Mutating a nanobody against a bacterial heavy-metal-associated domain-containing protein

The target, a heavy-metal-associated domain-containing protein from bacteria: MNDTALKNKVIQTLLDIIPHLEIAHHIPGRIRLRISFSGIESLQGVDLGNHVNQIPGILSVRVNALALSAVVEYDPERLDPGLWEALAGLKDRPEQTKEVVDRLLALWG

The starting nanobody, numbered sequentially along its chain rather than by an antibody scheme: QVQLQESGGGLVQAGGSLRLSCAVSGITFSDYLMYWYRQAPGKQRELVAIILTSGSTNYADSAKGRFTISRDNTKNTVYLQMDNLKPEDTAVYYCNAWQLGDDYWGQGTQVTVSS

Co-folded model of the target and the binder:
């Protein structure tokens, strides 16, 4: 899979799962997410950890399907904490989608 | 050779409905996020609705509850059902196909809502 195709798959996976996620707790370098029941079903066919781990700055992703939660650890010097807030906000501000995706893609740059 | 062709616009009275279509050729349609944008005279182009490759949708506040975006990957077509139209919805409506490295736009279709 070429680099562009991989990036597109990561982007599409993230955009598809974001409506099912809520930020439960966020400090720079660590974000805890709450996952809806519909989100857990959507994630069962998707290796979230594999796709998210391709994002530069991600250190670990742990999903607990039974607890309906995930914890992401990341390097805040590499991955701006504000980008997570912007991604989580896309369900309420969809007009920002292309801009936020451009910020995400800049991490590979 | 990429073509996005909008249709279904026109003149409609307030409270009425229209269904826009955008037929797409020259790309692998199912790989693209599809958008509807609109631009009223003297205003900046604004997002109306998004539909993902999975079929998941999202809407700008101005469209929520009144407009429905859908896609048919077998016909390479994206639709915008617009109900309870208001004069403020008067604009040129644009279809947009997007993925990383590709950002294609249609020429637009005029929607005019009279009071």
């Amino acid at each position: 899979m070429n680099d562009t195709a991989l990036k597109n798959k990561v982007i599409q996976t993230l955009l598809d799962i974001i409506p099912h996620l809520e930020i439960a707790h966020h400090i720079p370098g660590r974000i805890r997410l709450r996952i809806s029941f519909s989100g857990i079903e959507s994630l069962q066919g998707v290796d979230l950890g594999n796709h998210v781990n391709q994002i530069p700055g991600i250190l670990s992703v742990r999903v607990n399907a039974l607890a309906l939660s995930a914890v992401v650890e990341y390097d805040p010097e590499r991955l701006d904490p504000g980008l997570w807030e912007a991604l989580a906000g896309l369900k309420d501000r969809p007009e920002q989608t292309k801009e936020v995706v451009d910020r995400l893609l800049a991490l590979w740059g | 050779q990429v073509q996005l062709q909008e249709s279904g616009g026109g003149l409609v009275q307030a409270g009425g409905s229209l269904r826009l279509s955008c037929a797409v050729s020259g790309i692998t349609f199912s790989d693209y996020l599809m958008y509807w944008y609109r631009q009223a005279p003297g205003k900046q182009r604004e997002l109306v609705a998004i539909i993902l490759t999975s079929g998941s949708t999202n809407y700008a506040d101005s469209a929520k509850g009144r407009f429905t975006i859908s896609r048919d990957n077998t016909k390479n077509t994206v639709y915008l059902q617009m109900d309870n139209l208001k004069p403020e919805d008067t604009a040129v409506y644009y279809c947009n196909a997007w993925q990383l490295g590709d950002d294609y736009w249609g020429q637009g279709t005029q929607v005019t809502v009279s009071s």

Nothing was tested at the bench, so every structure and every effect on binding is a model's prediction.

The first variant changed S to Q at position 54, in CDR2, and was predicted to bind far worse than the starting design. Binder S54 had made a hydrogen bond to target D16, and with glutamine there the nanobody could not be placed reliably. Glutamine can also donate a hydrogen bond, but its longer reach may not suit a gap that a short hydroxyl side chain spanned.

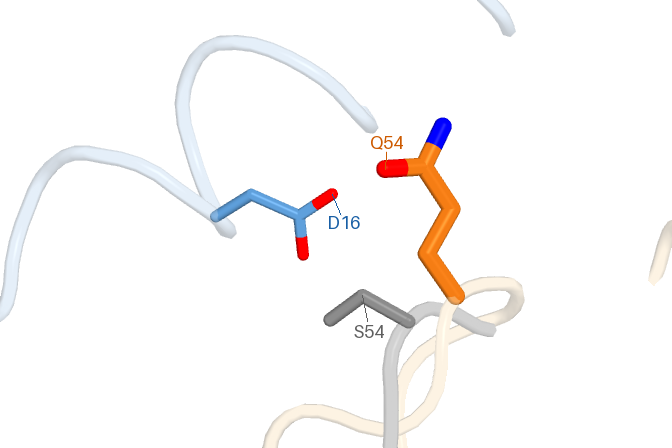
S to Q at binder position 54 beside target D16, with the old side chain gray, the new one orange and target residues blue. Here and below, any dashes link polar atoms that lie close in one sampled model; the discussion ignores those that don't recur across predictions.

L to F at position 33 in CDR1, together with G to T at position 101 in CDR3, was predicted to be very damaging. Binder L33 had rested against target Q12, while G101 had no consistent contact, and the variant gave no dependable complex. A bulkier ring or the loss of a flexible loop glycine could each have been responsible. The starting design remained the running best.

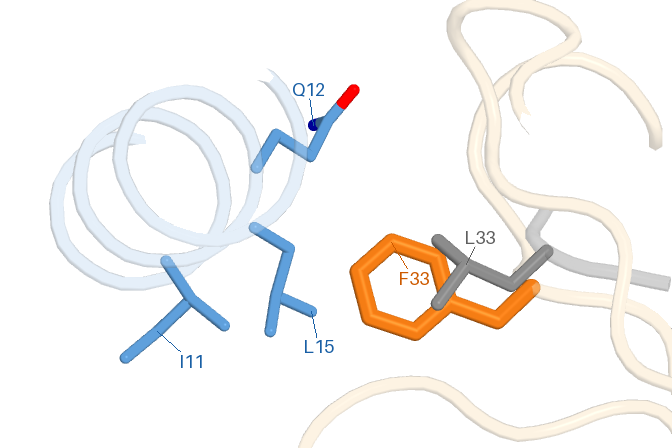
L to F at binder position 33, with target I11, Q12 and L15.

With D to S at position 31 in CDR1 and N to G at position 58 in CDR2, the nanobody was predicted to bind much worse. Binder D31 had bonded to target Q12 through its backbone. Binder N58 had hydrogen-bonded to the backbone of target L90 and K91 and lain against P94. No trustworthy pose emerged. Glycine has no side chain to do that work, although the two mutations could not be judged separately.

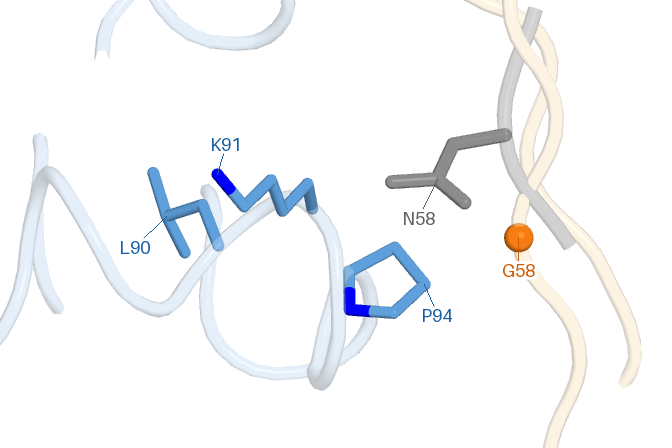
N to G at binder position 58, with target L90, K91 and P94.

On its own, L to F at position 33 was predicted to bind worse. The ring kept the contact with target Q12 and reached L15, and binder Q99 gained a hydrogen bond to target N8, but binder D31 lost its backbone bond to Q12. The larger side chain may have displaced its own loop. The penalty was milder than for the earlier pair, suggesting that threonine at binder position 101 had added to the harm.

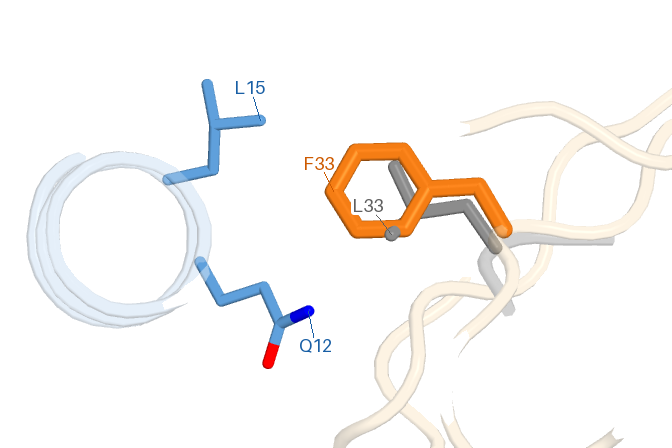
L to F at binder position 33, with target Q12 and L15.

The next variant combined N to A at position 58 with D to G at position 103 in CDR3, and the predicted damage was large. Alanine could not supply the side-chain hydrogen bonds to the backbone of target L90 and K91, and glycine could not replace the salt bridge to target K98. The binding mode became uncertain, plausibly because polar anchors had been removed from separate parts of the interface.

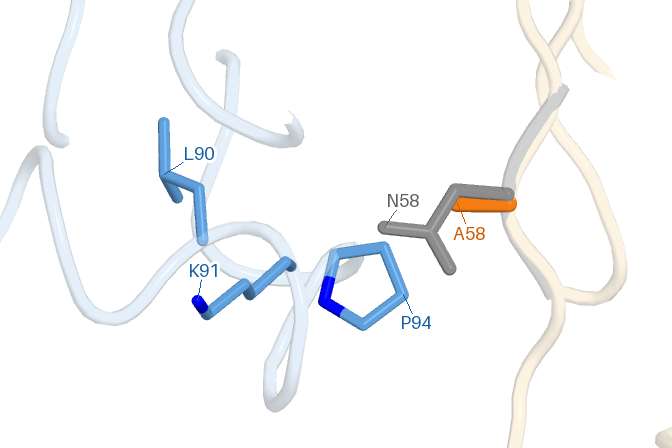
N to A at binder position 58, laid onto the earlier design's pose, with target L90, K91 and P94.

D to Q at position 31, paired with W to L at position 98 in CDR3, was predicted to bind far worse. Binder W98 had covered target K98 and V101, and binder D31 had made its backbone bond to Q12. The variant left no credible arrangement to inspect. Leucine offers less surface than tryptophan, but the CDR1 mutation could equally have been at fault.

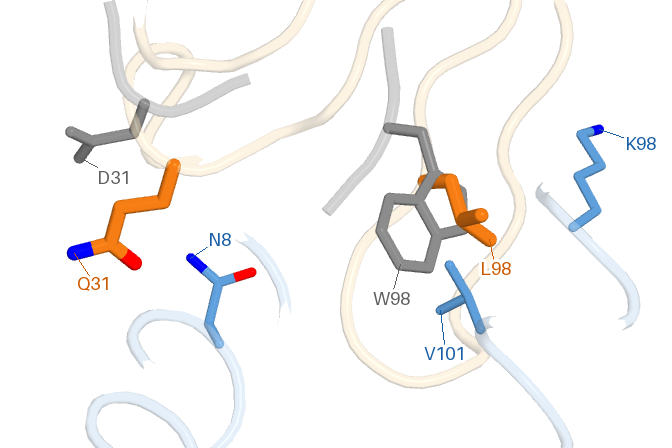
W to L at binder position 98 and D to Q at position 31, with target N8, K98 and V101.

Y to I at position 35, in CDR1, was predicted to be advantageous. The tyrosine had pressed against target K98, whereas isoleucine only grazed it. Elsewhere, binder Q99 gained a hydrogen bond to target N8 and binder L100 settled against the same residue, while the D31 backbone bond and the T53 packing contact with target Q12 were lost. Removing the ring may have let the nanobody seat itself differently, though the contacts did not clearly explain the gain. This variant became the running best.

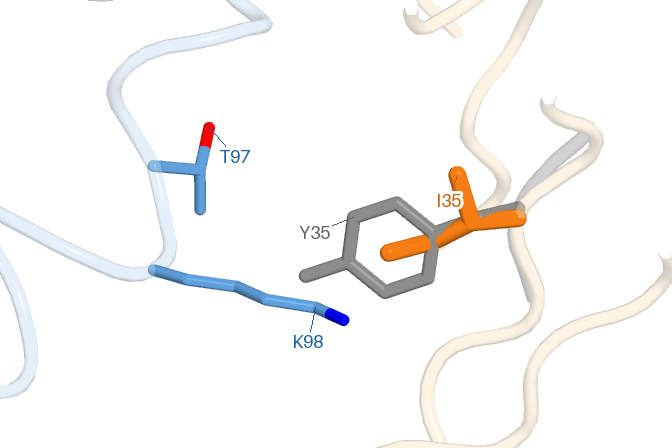
Y to I at binder position 35, with target T97 and K98.

On that new background, I to P at position 50 in CDR2 was predicted to be severely damaging. Binder I50, which had started against target P94, lay against T97 in the running best. With proline, the model found no convincing way to dock the nanobody. Proline restricts the backbone and lacks an amide hydrogen, so it may have distorted the strand as well as removing the contact.

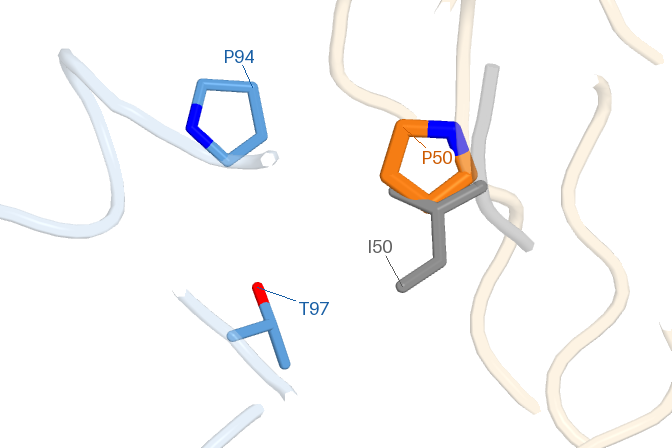
I to P at binder position 50, with target P94 and T97.

A variant with I to V at position 50 was predicted to bind much worse than the running best. Valine no longer reached target T97 and made only a glancing contact with P94. It is just one carbon smaller than isoleucine, which suggested that this site depended on a close nonpolar fit.

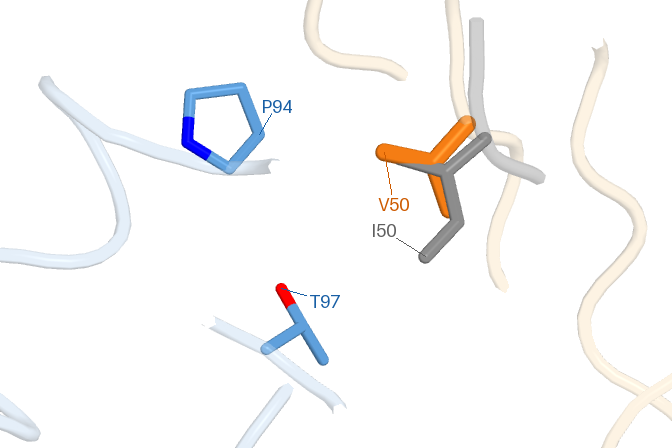
I to V at binder position 50, with target P94 and T97.

For D to N at position 103, the prediction was far worse binding. The aspartate had formed a salt bridge with target K98, and the asparagine variant had no well-defined pose. Because the two side chains are nearly the same shape, the missing negative charge was the likely cause. That loss could also have sufficed to explain the earlier pair that put glycine here.

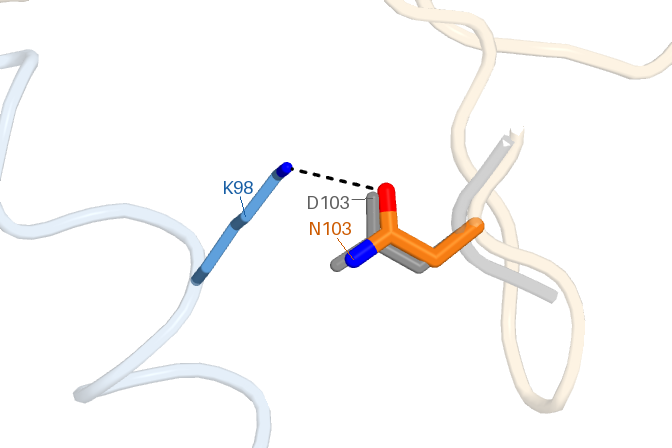
D to N at binder position 103, with target K98.

I to V at position 35 and N to S at position 58 were together predicted to bind worse. Valine lost the faint contact with target K98. Serine stayed against target P94 but did not keep the asparagine's hydrogen bond to the backbone of K91, probably because it was too short. Every variant that replaced binder N58 had fared worse, though each had also carried another mutation.

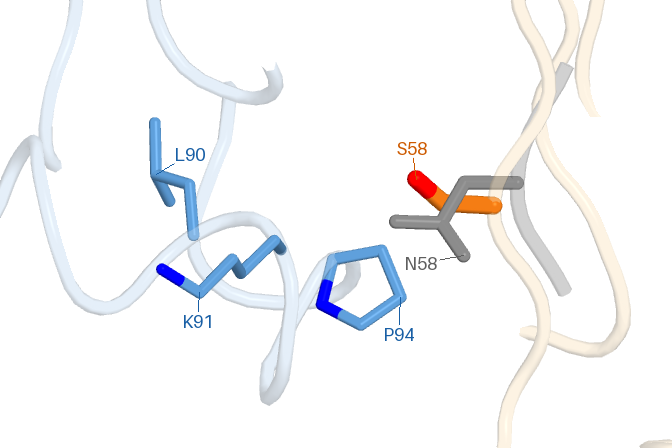
N to S at binder position 58, with target L90, K91 and P94.

Two CDR3 mutations, Q to M at position 99 and D to R at position 102, gave a variant predicted to bind better. Methionine traded the hydrogen bond to target N8 for packing against it, and arginine brushed target T4 where the aspartate had made no lasting contact. Binder D31 gained a backbone bond to target N8, and binder T53 again lay against Q12. A snugger fit along this helix may have helped, but neither mutation could be credited alone. Both were carried into the running best.

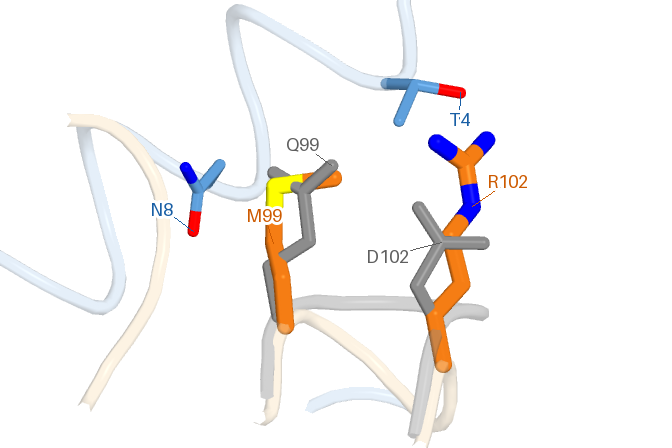
Q to M at binder position 99 and D to R at position 102, with target T4 and N8.

I to V at position 50, tried on this running best, was predicted to be highly damaging. As before, the contact with target T97 gave way to a marginal one with P94. The same result on two backgrounds strengthened the inference that the full length of isoleucine mattered.

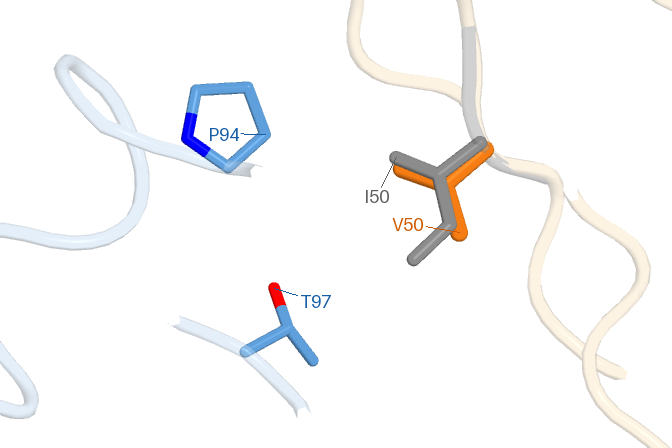
I to V at binder position 50, with target P94 and T97.

W to E at position 98 was predicted to be tolerated, leaving binding about the same. Glutamate still lay along target K98, but it gave up V101 and brought a negative charge close to target D102. Binder I35 made fuller contact with target K98, while framework residue Y37 lost a hydrogen bond to it. Gains and losses may have cancelled, and an aromatic ring was apparently not essential here. The running best kept its tryptophan.

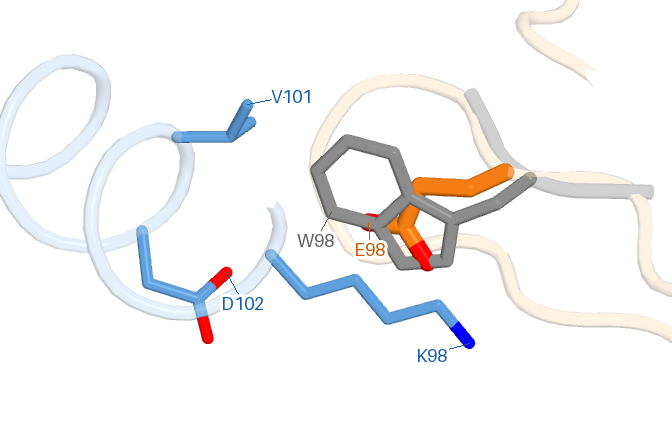
W to E at binder position 98, with target K98, V101 and D102.

A variant carrying W to Y at position 98 and D to E at position 103 was predicted to bind better. Tyrosine preserved the contacts with target K98 and V101 and added a hydrogen bond to target D102, while glutamate maintained the salt bridge to K98. A hydroxyl suits a neighboring carboxylate, so the new bond was a plausible source of the gain, although the longer acid might also have contributed. The running best took on both mutations.

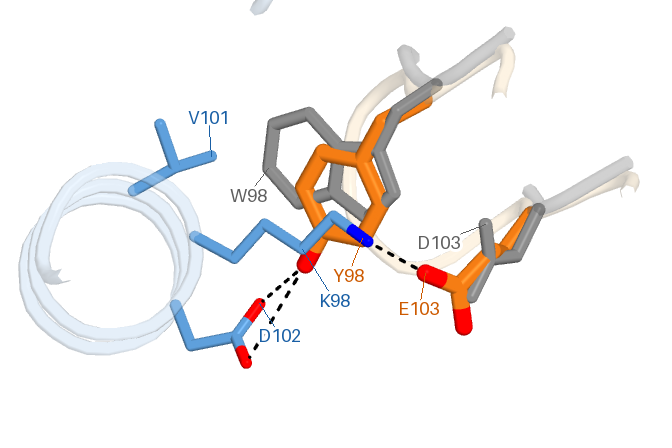
W to Y at binder position 98 and D to E at position 103, with target K98, V101 and D102.

L to V at position 33, with L to I at position 100 in CDR3, was predicted to be damaging. Valine scarcely reached target Q12. Isoleucine kept the leucine's contacts with target K7, N8 and L105 and added T4, I11 and V101, but binder Y98 lost its hydrogen bond to target D102. The wider contact evidently did not make up for what the pair cost, and neither mutation was kept.

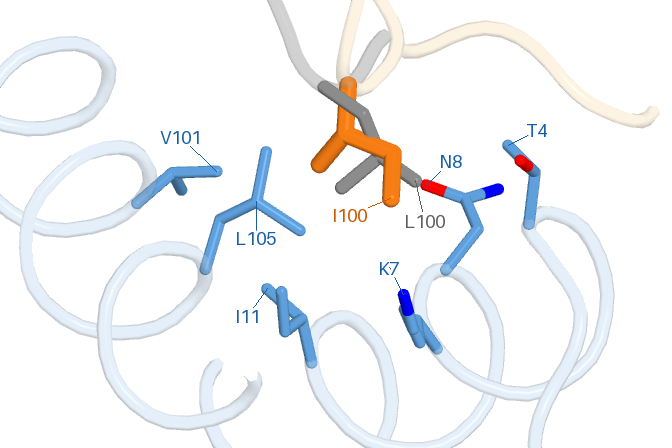
L to I at binder position 100, with target T4, K7, N8, I11, V101 and L105.

Changing L to Y at position 52 in CDR2 and L to M at position 100 gave a variant predicted to bind worse. Tyrosine still met target L15, and methionine still met K7, N8 and L105, but binder S56 lost its hydrogen bond to target D16. The larger ring may have nudged CDR2 out of place, though its effect was not separated from that of methionine.

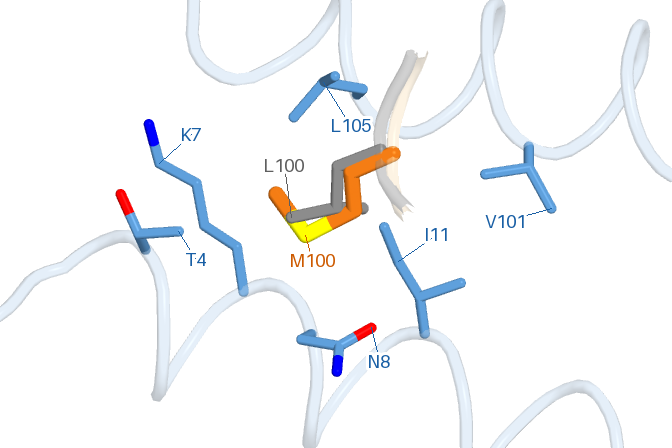
L to M at binder position 100, with target T4, K7, N8, I11, V101 and L105.

The best design overall carried Y to I at position 35, W to Y at 98, Q to M at 99, D to R at 102 and D to E at 103. It was predicted to bind far better than the starting nanobody, with a confidently modelled interface.

Its sequence: QVQLQESGGGLVQAGGSLRLSCAVSGITFSDYLMIWYRQAPGKQRELVAIILTSGSTNYADSAKGRFTISRDNTKNTVYLQMDNLKPEDTAVYYCNAYMLGREYWGQGTQVTVSS

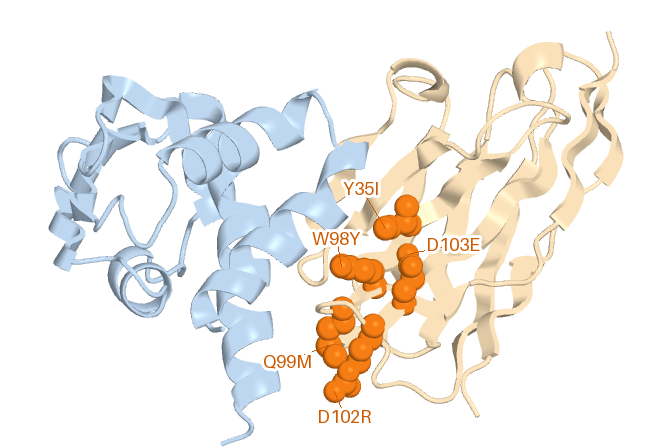
The whole final complex, with the target pale blue, the binder pale orange and the side chains that differ from the start as orange spheres.

Against this helical site, the predictions favored a binder that surrounded target K98, with an acid at position 103 and hydrogen bonds from Y37 and N96. At binder position 98 they favored tyrosine, which covered target K98 and V101 and bonded to D102, in a design that also had glutamate at 103. Isoleucine was preferred to tyrosine at binder position 35 and to valine or proline at 50, beside target T97.

The favored design held target D16 with the short hydroxyls of binder S54 and S56, Q12 with T53, and the backbone of L90 and K91 with N58. Its nonpolar contacts came from binder L33 on target Q12, L47 on P94 and E95, L52 on L15, and L100 on K7, N8 and L105. Binder M99, which arrived together with R102, lay against target N8 near the backbone bond from D31.

The clearest things to avoid, by these predictions, were removing the charge at binder position 103, shortening I50, putting glutamine at 54 and putting phenylalanine at 33. Replacing N58, L52 or L100 was also disfavored, though only in paired mutations. Touching more of the target did not reliably improve predicted binding, particularly when an existing hydrogen bond was lost along the way.